The target is a SAV-6107-like HEPN domain-containing protein from Streptomyces, possibly just one domain of it. Its site is a helical surface mixing hydrophobic and charged side chains, and the binder is a nanobody.

Target sequence: MPEASPTSTDMGRDVDLALALAQGRPTGPAADEVRKRLRSHIWLLVDPAEEYAKDLADSRARDIATATVDHARGLLRDQGGDPAAMLRLLGKAVYHLMRYASQVQRHGQQQ

Starting nanobody: QVQLVESGGGSVQAGGSLRLSCAASGNISSDYAMGWFRQAPGKEREGVAALFSSYGLTYYADSVKGRFTVSLDNAKNTVYLQMNSLKPEDTALYYCAAIKYMFYIAQGGGGEVDYWGQGTQVTVSA

Predicted starting complex, target first:
Amino acid sequence: MPEASPTSTDMGRDVDLALALAQGRPTGPAADEVRKRLRSHIWLLVDPAEEYAKDLADSRARDIATATVDHARGLLRDQGGDPAAMLRLLGKAVYHLMRYASQVQRHGQQQ
Amino acid sequence: QVQLVESGGGSVQAGGSLRLSCAASGNISSDYAMGWFRQAPGKEREGVAALFSSYGLTYYADSVKGRFTVSLDNAKNTVYLQMNSLKPEDTALYYCAAIKYMFYIAQGGGGEVDYWGQGTQVTVSA
């Protein structure tokens, strides 16, 4: 059986680790594992985050959120570039997607 | 059950140095990150530096990189913040924190902080 799905605390820890690794140790086993986990978090979050973005009433807010989701999806395909920059981009993407996805979960539970 | 006590604050001229100490009274699991936060008047609290002991890793906010150094003395259960080349914009109340559920340190601690110190004032004159 695979490991249990990550919690929001697990994902948040990985966002913070990404910032610290990008600053001090952007290559090596720990950085590789954190980049891998962040991509897995993005994969879990993109669909609920997109659902939130599409339901926003304000067109400007919707455009910003949609662009954020699209950029995050692009990161799943992108393996190149500066290792430190990738950690920061992946961490930032997970941070935003978590905020969007938590709004969908709250709306669904309110029903 | 864990108390964090900061010390070492004070007044200093721009360009000066101070070392803050954070003594912990009790066992803090290695799963905690030990961090320093600060709050200037009229501003939100922000993360300054963190030590991820289990990873041997430190983090610094952009505004303090190269000037501040966080370190740990395991024998004394004490975390230090060495602050060099201080600037007036470093003036703030500085807090030590232990965070088990860390989340987005750069945004002032997006996760739940389990233990806070009382804060120690740092004032930097022009």
């Amino acid at each position: 059986m695979p490991e249990a799905s990550p919690t929001s605390t697990d994902m948040g820890r990985d966002v913070d680790l990404a910032l610290a690794l990008a600053q001090g140790r952007p290559t090596g086993p720990a950085a590789d594992e954190v980049r891998k986990r962040l991509r897995s978090h993005i994969w879990l979050l993109v669909d609920p985050a997109e659902e939130y973005a599409k339901d926003l009433a304000d067109s400007r807010a919707r455009d910003i959120a949609t662009a954020t989701v699209d950029h995050a999806r692009g990161l799943l395909r992108d393996q190149g570039g500066d290792p430190a920059a990738m950690l920061r981009l992946l961490g930032k993407a997970v941070y935003h997607l978590m905020r969007y996805a938590s709004q969908v979960q709250r709306h669904g539970q309110q029903q | 059950q864990v108390q964090l006590v900061e010390s070492g604050g004070g007044s200093v001229q721009a360009g000066g140095s101070l070392r803050l100490s954070c003594a912990a009274s009790g066992n803090i699991s290695s799963d905690y990150a030990m961090g320093w936060f600060r709050q200037a008047p009229g501003k939100e609290r922000e993360g300054v530096a963190a030590l991820f002991s289990s990873y041997g890793l430190t983090y610094y906010a952009d505004s303090v990189k190269g000037r501040f150094t966080v370190s740990l003395d395991n024998a004394k259960n004490t975390v230090y913040l060495q602050m060099n080349s201080l600037k007036p914009e470093d003036t703030a109340l500085y807090y030590c924190a232990a965070i088990k559920y860390m989340f987005y340190i750069a945004q002032g601690g997006g996760g739940e902080v389990d233990y806070w110190g009382q804060g120690t004032q740092v004032t930097v004159s022009a």

Numbering runs sequentially along each chain, without an antibody scheme. All structures and binding effects here are computed, not measured. Each candidate is made from, and compared with, the best design so far, called the reference.

## Candidate 1: Y55R

Q: The binder's Tyr55, in CDR2, rests on the target's Leu17 and makes a backbone hydrogen bond with its Arg25. What does Y55R do?

A: Predicted binding is weaker, and no reliable pose emerges. Losing the ring's packing may be the cost.

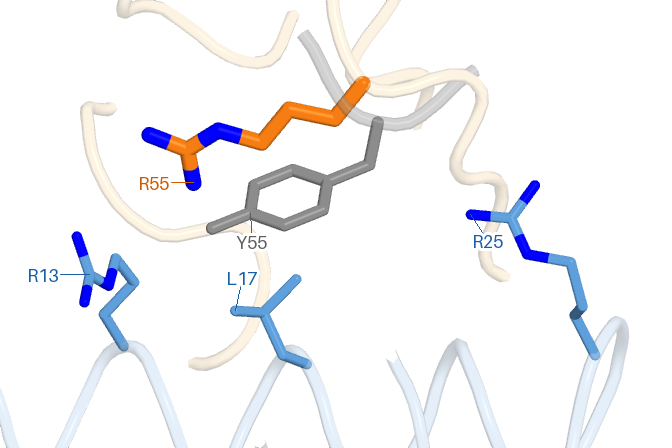
Y55R laid onto the earlier pose near Arg13, Leu17 and Arg25, with the old side chain gray, the new one orange and target residues blue. These views use one predicted model apiece and draw its polar contacts as dashes; the discussion ignores those that don't recur across predictions.

## Candidate 2: Y55R and F103H

Q: Phe103, in the binder's CDR3, lies against the target's Gly12, Tyr95 and Met98, its backbone hydrogen-bonded to Asp16. What if F103H accompanies Y55R?

A: Computed binding goes down, with placement again uncertain. Y55R already hurts alone, so histidine's share is unclear.

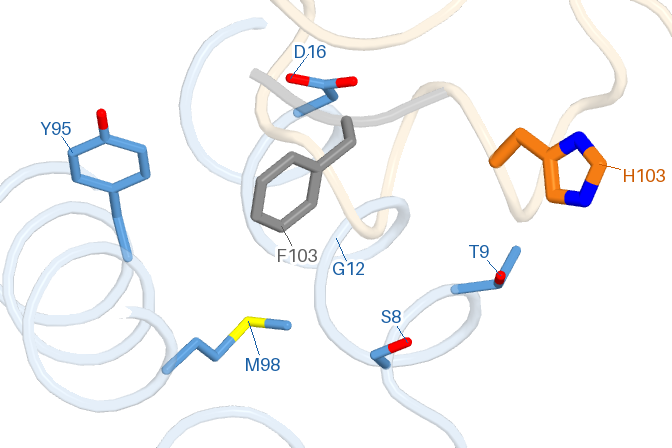
F103H laid onto the earlier pose near the target's Gly12, Asp16, Tyr95 and Met98.

## Candidate 3: T58Y and M102T

Q: The binder's Thr58 grazes the target's Ala20 and Gln23, while Met102 leans on Asp16. How do T58Y and M102T fare?

A: The pair gives weaker predicted binding and no dependable pose. Added bulk in CDR2 or a shorter side chain in CDR3 could be responsible.

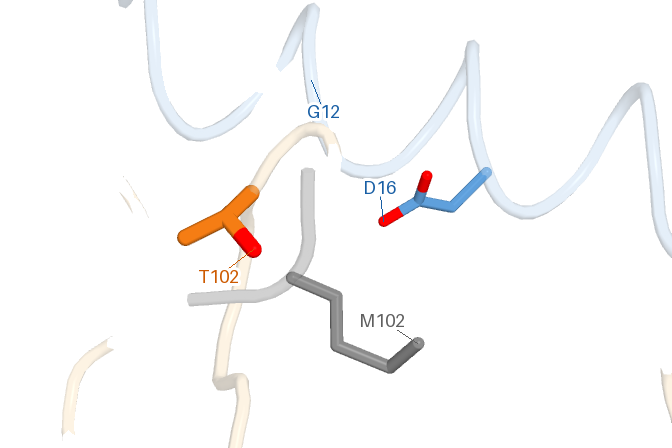
M102T beside the target's Gly12 and Asp16.

## Candidate 4: Y55R and G109D

Q: Unlike Tyr55 with its Leu17 and Arg25 contacts, the binder's Gly109 in CDR3 has no steady partner. What happens when Y55R comes with G109D?

A: Predicted binding is stronger, and this becomes the reference. The pose shifts, with Asp109 forming a salt bridge to the target's Arg99. Arg55 forms another to Asp16 and packs against Arg13 despite their like charges.

The binder's Leu57 and Tyr101 gain contact with Asp16, and Gln107 with Tyr95, while Phe52 leaves Leu17 and Ala20, and Leu57 leaves Leu21. Since Y55R alone hurts, Asp109 probably anchors a pose that accommodates the arginine, though G109D is never tested alone.

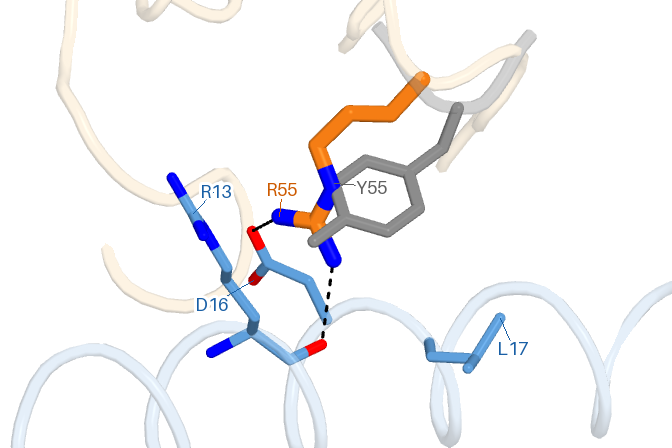
Y55R near the target's Arg13, Asp16 and Leu17, with the old binder laid onto the new pose.

## Candidate 5: F103H and G110A

Q: The binder's Phe103 now sits against the target's Gly12, Val15 and Tyr95, still bonded to Asp16, and Gly110 has no lasting contact. What do F103H and G110A bring?

A: Computed binding drops sharply, and the pose is unresolved. A more polar ring or a less flexible loop might explain it.

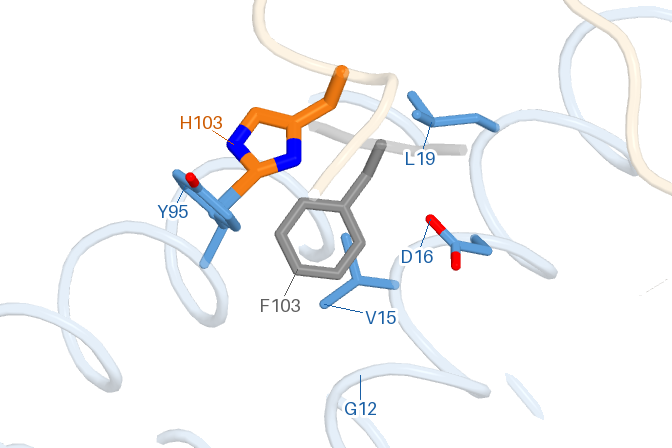
F103H among the target's Gly12, Val15, Asp16, Leu19 and Tyr95.

## Candidate 6: T58S and G108N

Q: The binder's Thr58 only brushes the target's Ala20 and Gln23, and Gly108 makes no consistent contact. Do T58S and G108N matter?

A: Computed binding goes up, and both substitutions join the reference. Ser58 just skims Gln23 and Asn108 finds no steady partner, so contacts explain neither the gain nor which substitution supplies it.

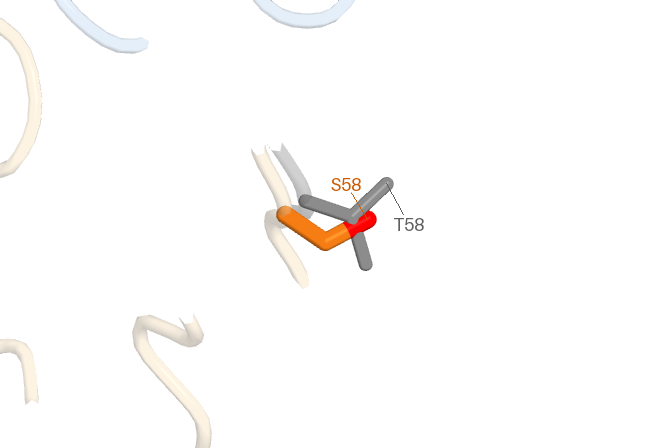
T58S, with no target residue close enough to draw.

## Candidate 7: F103H

Q: What does F103H do alone, replacing the binder ring that meets the target's Gly12, Val15 and Tyr95?

A: Predicted binding is much weaker, with no trustworthy pose. This isolates the substitution and suggests that histidine is too polar for this largely hydrophobic patch.

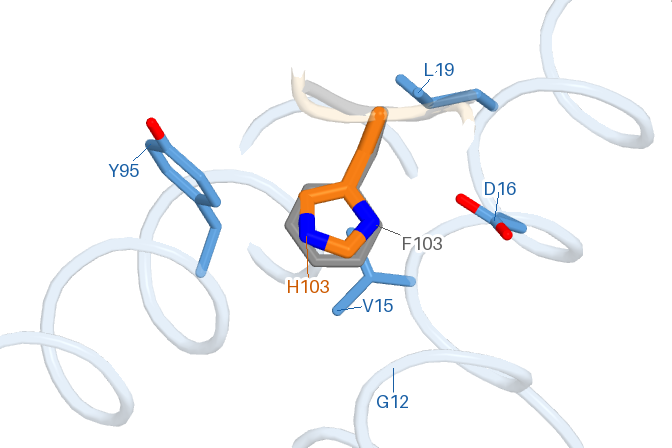
F103H with the target's Gly12, Val15, Asp16, Leu19 and Tyr95.

## Candidate 8: R55Y and F103Y

Q: The binder's Arg55 lies along the target's Arg13, and Phe103 against Gly12, Val15 and Tyr95. What if both become tyrosine, through R55Y and F103Y?

A: Computed binding falls steeply, and placement is uncertain. Tyr55 may not suit the shifted pose, or the added hydroxyl at 103 may fit poorly.

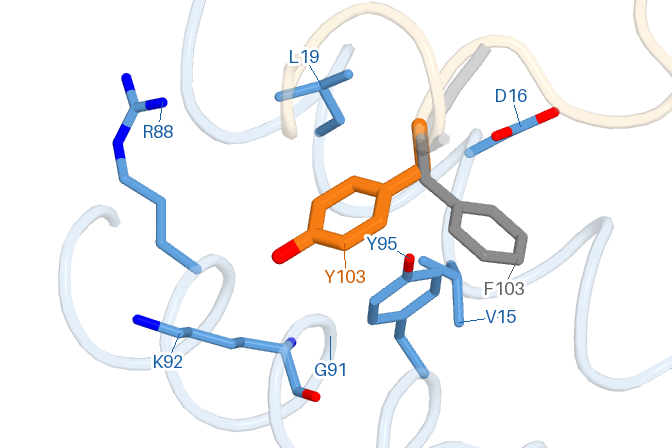
F103Y near the target's Val15, Asp16, Leu19, Lys92 and Tyr95.

## Candidate 9: I99V

Q: The binder's Ile99, early in CDR3, has no steady contact with the target. What comes of trimming one carbon with I99V?

A: Predicted binding is much stronger, giving a new reference. Val99 also lacks a steady target contact, so the cause is presumably indirect, perhaps a better-seated CDR3.

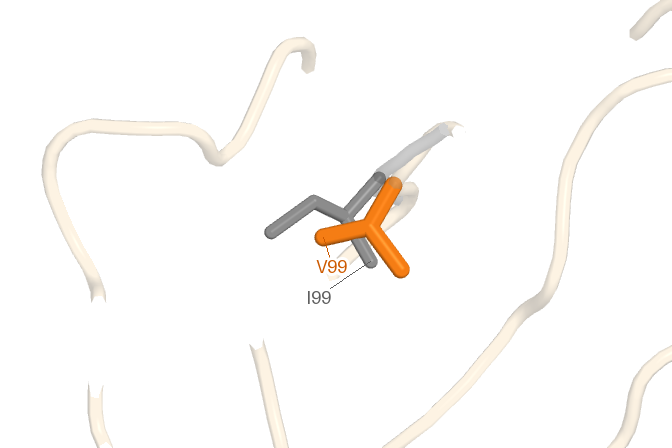
I99V, with no target residue near enough to show.

## Candidate 10: F103H and A106F

Q: The binder's Phe103 covers the target's Gly12, Val15 and Tyr95, and Ala106 touches Leu19. How does F103H do alongside A106F?

A: Computed binding goes far down, without a reliable pose. Histidine has already been costly alone, so this reveals little about Phe106.

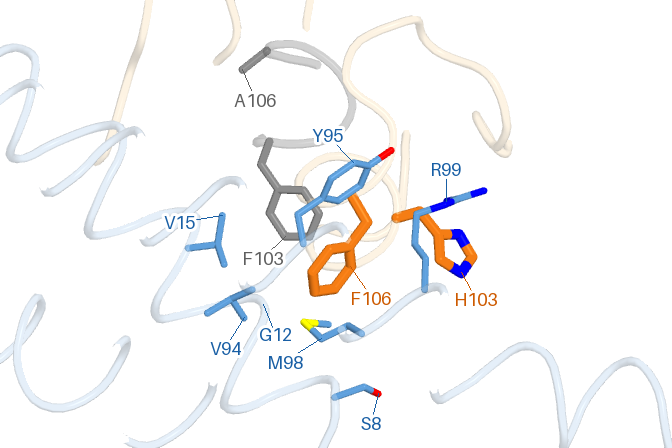
F103H and A106F laid onto the earlier pose near the target's Gly12, Val15, Tyr95 and Arg99.

## Candidate 11: D109I and E112S

Q: The binder's Asp109 and Glu112 both form salt bridges to the target's Arg99, and Asp109 also hydrogen-bonds to Tyr95. What follows from D109I and E112S?

A: The result is far weaker predicted binding. Ile109 packs against Tyr95, and Ser112 hardly reaches Arg99. Hydrophobic contact apparently cannot replace the lost polar bonds, though the two acids' contributions cannot be separated.

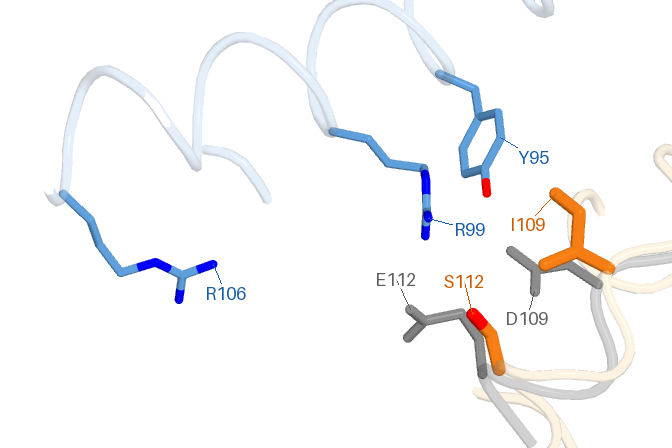
D109I and E112S near the target's Tyr95, Arg99 and Arg106.

## Candidate 12: F103H

Q: With Val99 in the binder, Phe103 still contacts the target's Gly12, Val15 and Tyr95. How does F103H behave in this setting?

A: Again computed binding drops heavily and no clear pose emerges. The apparent preference for a nonpolar ring persists.

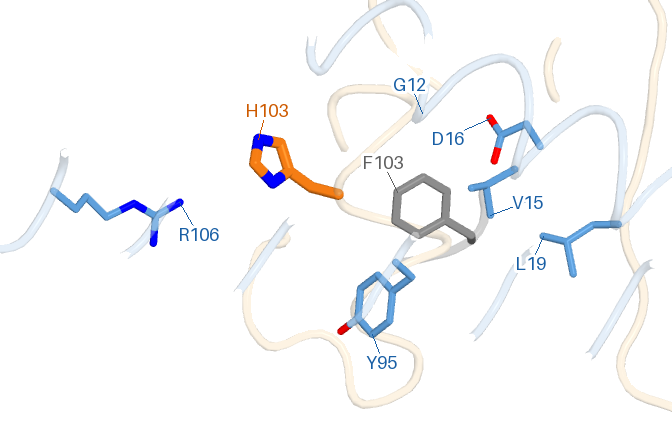
F103H laid onto the earlier pose near the target's Gly12, Val15, Asp16 and Tyr95.

## Candidate 13: Y104L

Q: The binder's Tyr104 packs against the target's Tyr95. What is the effect of Y104L?

A: Predicted binding is far weaker, although Leu104 still touches Tyr95. The binder's Phe103 trades Gly12 for Gly91 and Lys92, Met102 gains Leu19, Tyr101 loses Asp16, and Gln107 loses Tyr95. The tyrosine probably helps hold the whole loop in position.

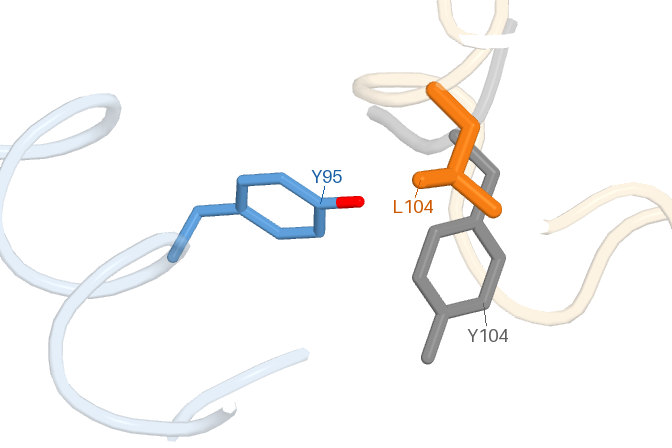
Y104L beside the target's Tyr95.

## Candidate 14: A106F

Q: The binder's small Ala106 rests on the target's Leu19. What does A106F do by itself?

A: Computed binding goes down a long way. Phe106 makes no stable target contact, and the binder's Glu112 loses its salt bridge to Arg99. The ring is probably too large here and disturbs the loop.

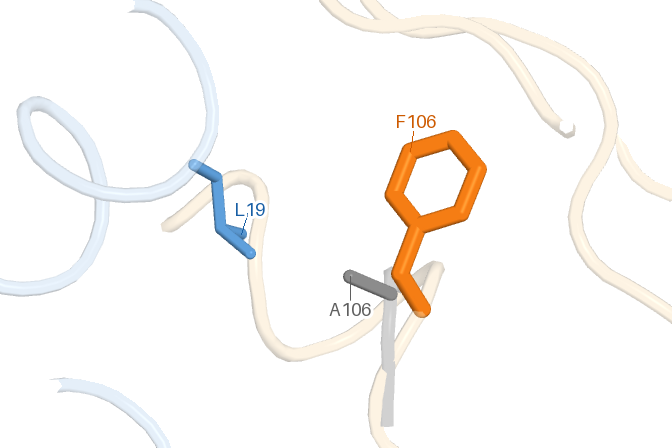
A106F beside the target's Leu19.

## Candidate 15: F103L and Y104R

Q: The binder's Phe103 and Tyr104 both meet the target's Tyr95, and Phe103 also touches Gly12 and Val15. What about F103L with Y104R?

A: Much weaker binding is predicted. Leu103 contacts Val15, Leu19 and Tyr95 and keeps the backbone bond to Asp16, while Arg104 packs against and hydrogen-bonds to Tyr95. As with Y104L, the binder's Tyr101 loses Asp16 and Gln107 loses Tyr95, hinting that removing Tyr104 contributes.

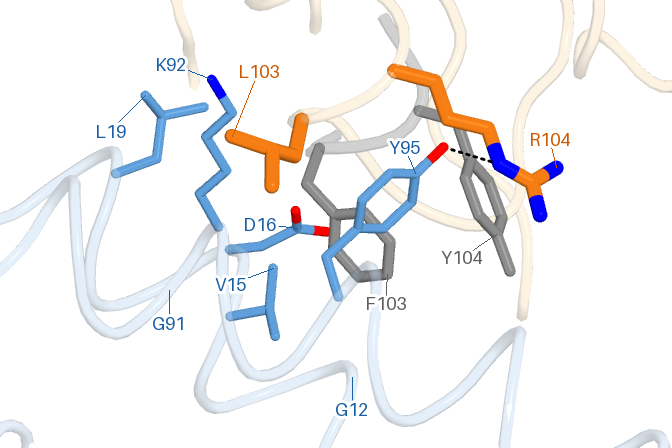
F103L and Y104R near the target's Val15, Asp16, Leu19 and Tyr95.

## Candidate 16: F52W and D109Y

Q: The binder's Phe52 just brushes the target's Asp16, while Asp109 bonds to Tyr95 and Arg99. How do F52W and D109Y fare?

A: Computed binding falls markedly, and the pose is uncertain. Losing the acid is a plausible cause, consistent with candidate 11, but the bulkier tryptophan may also interfere.

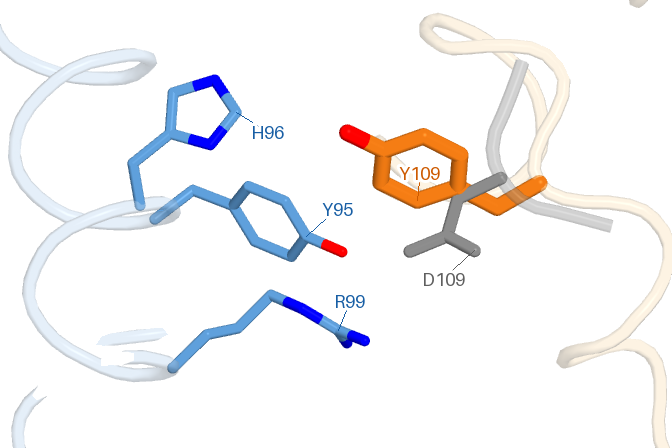
D109Y near the target's Tyr95, His96 and Arg99.

## What the target wants

The best design is candidate 9, carrying Y55R, T58S, I99V, G108N and G109D. Its predicted binding is much stronger than the start's, and its modelled interface is confident.

Final nanobody: QVQLVESGGGSVQAGGSLRLSCAASGNISSDYAMGWFRQAPGKEREGVAALFSSRGLSYYADSVKGRFTVSLDNAKNTVYLQMNSLKPEDTALYYCAAVKYMFYIAQNDGGEVDYWGQGTQVTVSA

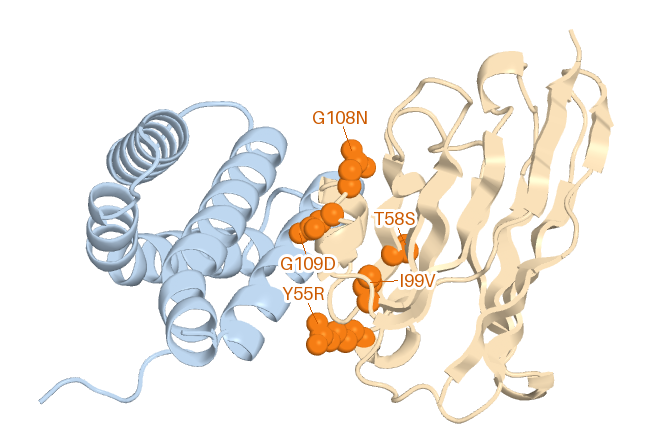
The final complex, with the target pale blue, the binder pale orange and side chains that differ from the start as orange spheres.

The predictions favor a CDR3 with Phe103 against the target's Gly12, Val15 and Tyr95, Tyr104 on Tyr95, and a small residue at 106 beside Leu19. They also favor acids at binder positions 109 and 112 facing the target's Arg99, and valine over isoleucine at binder position 99.

The target's Asp16 takes backbone hydrogen bonds from the binder's Met102 and Phe103 and a salt bridge from Arg55, a residue favored only alongside Asp109. The binder's Leu57 covers Leu17 and Ala20, while Tyr59, Tyr60 and Lys65 engage Gln23, though these four binder positions go untested.

The predictions argue against histidine at 103, leucine at 104, a bulky ring at 106, and removing both acids opposite the target's Arg99.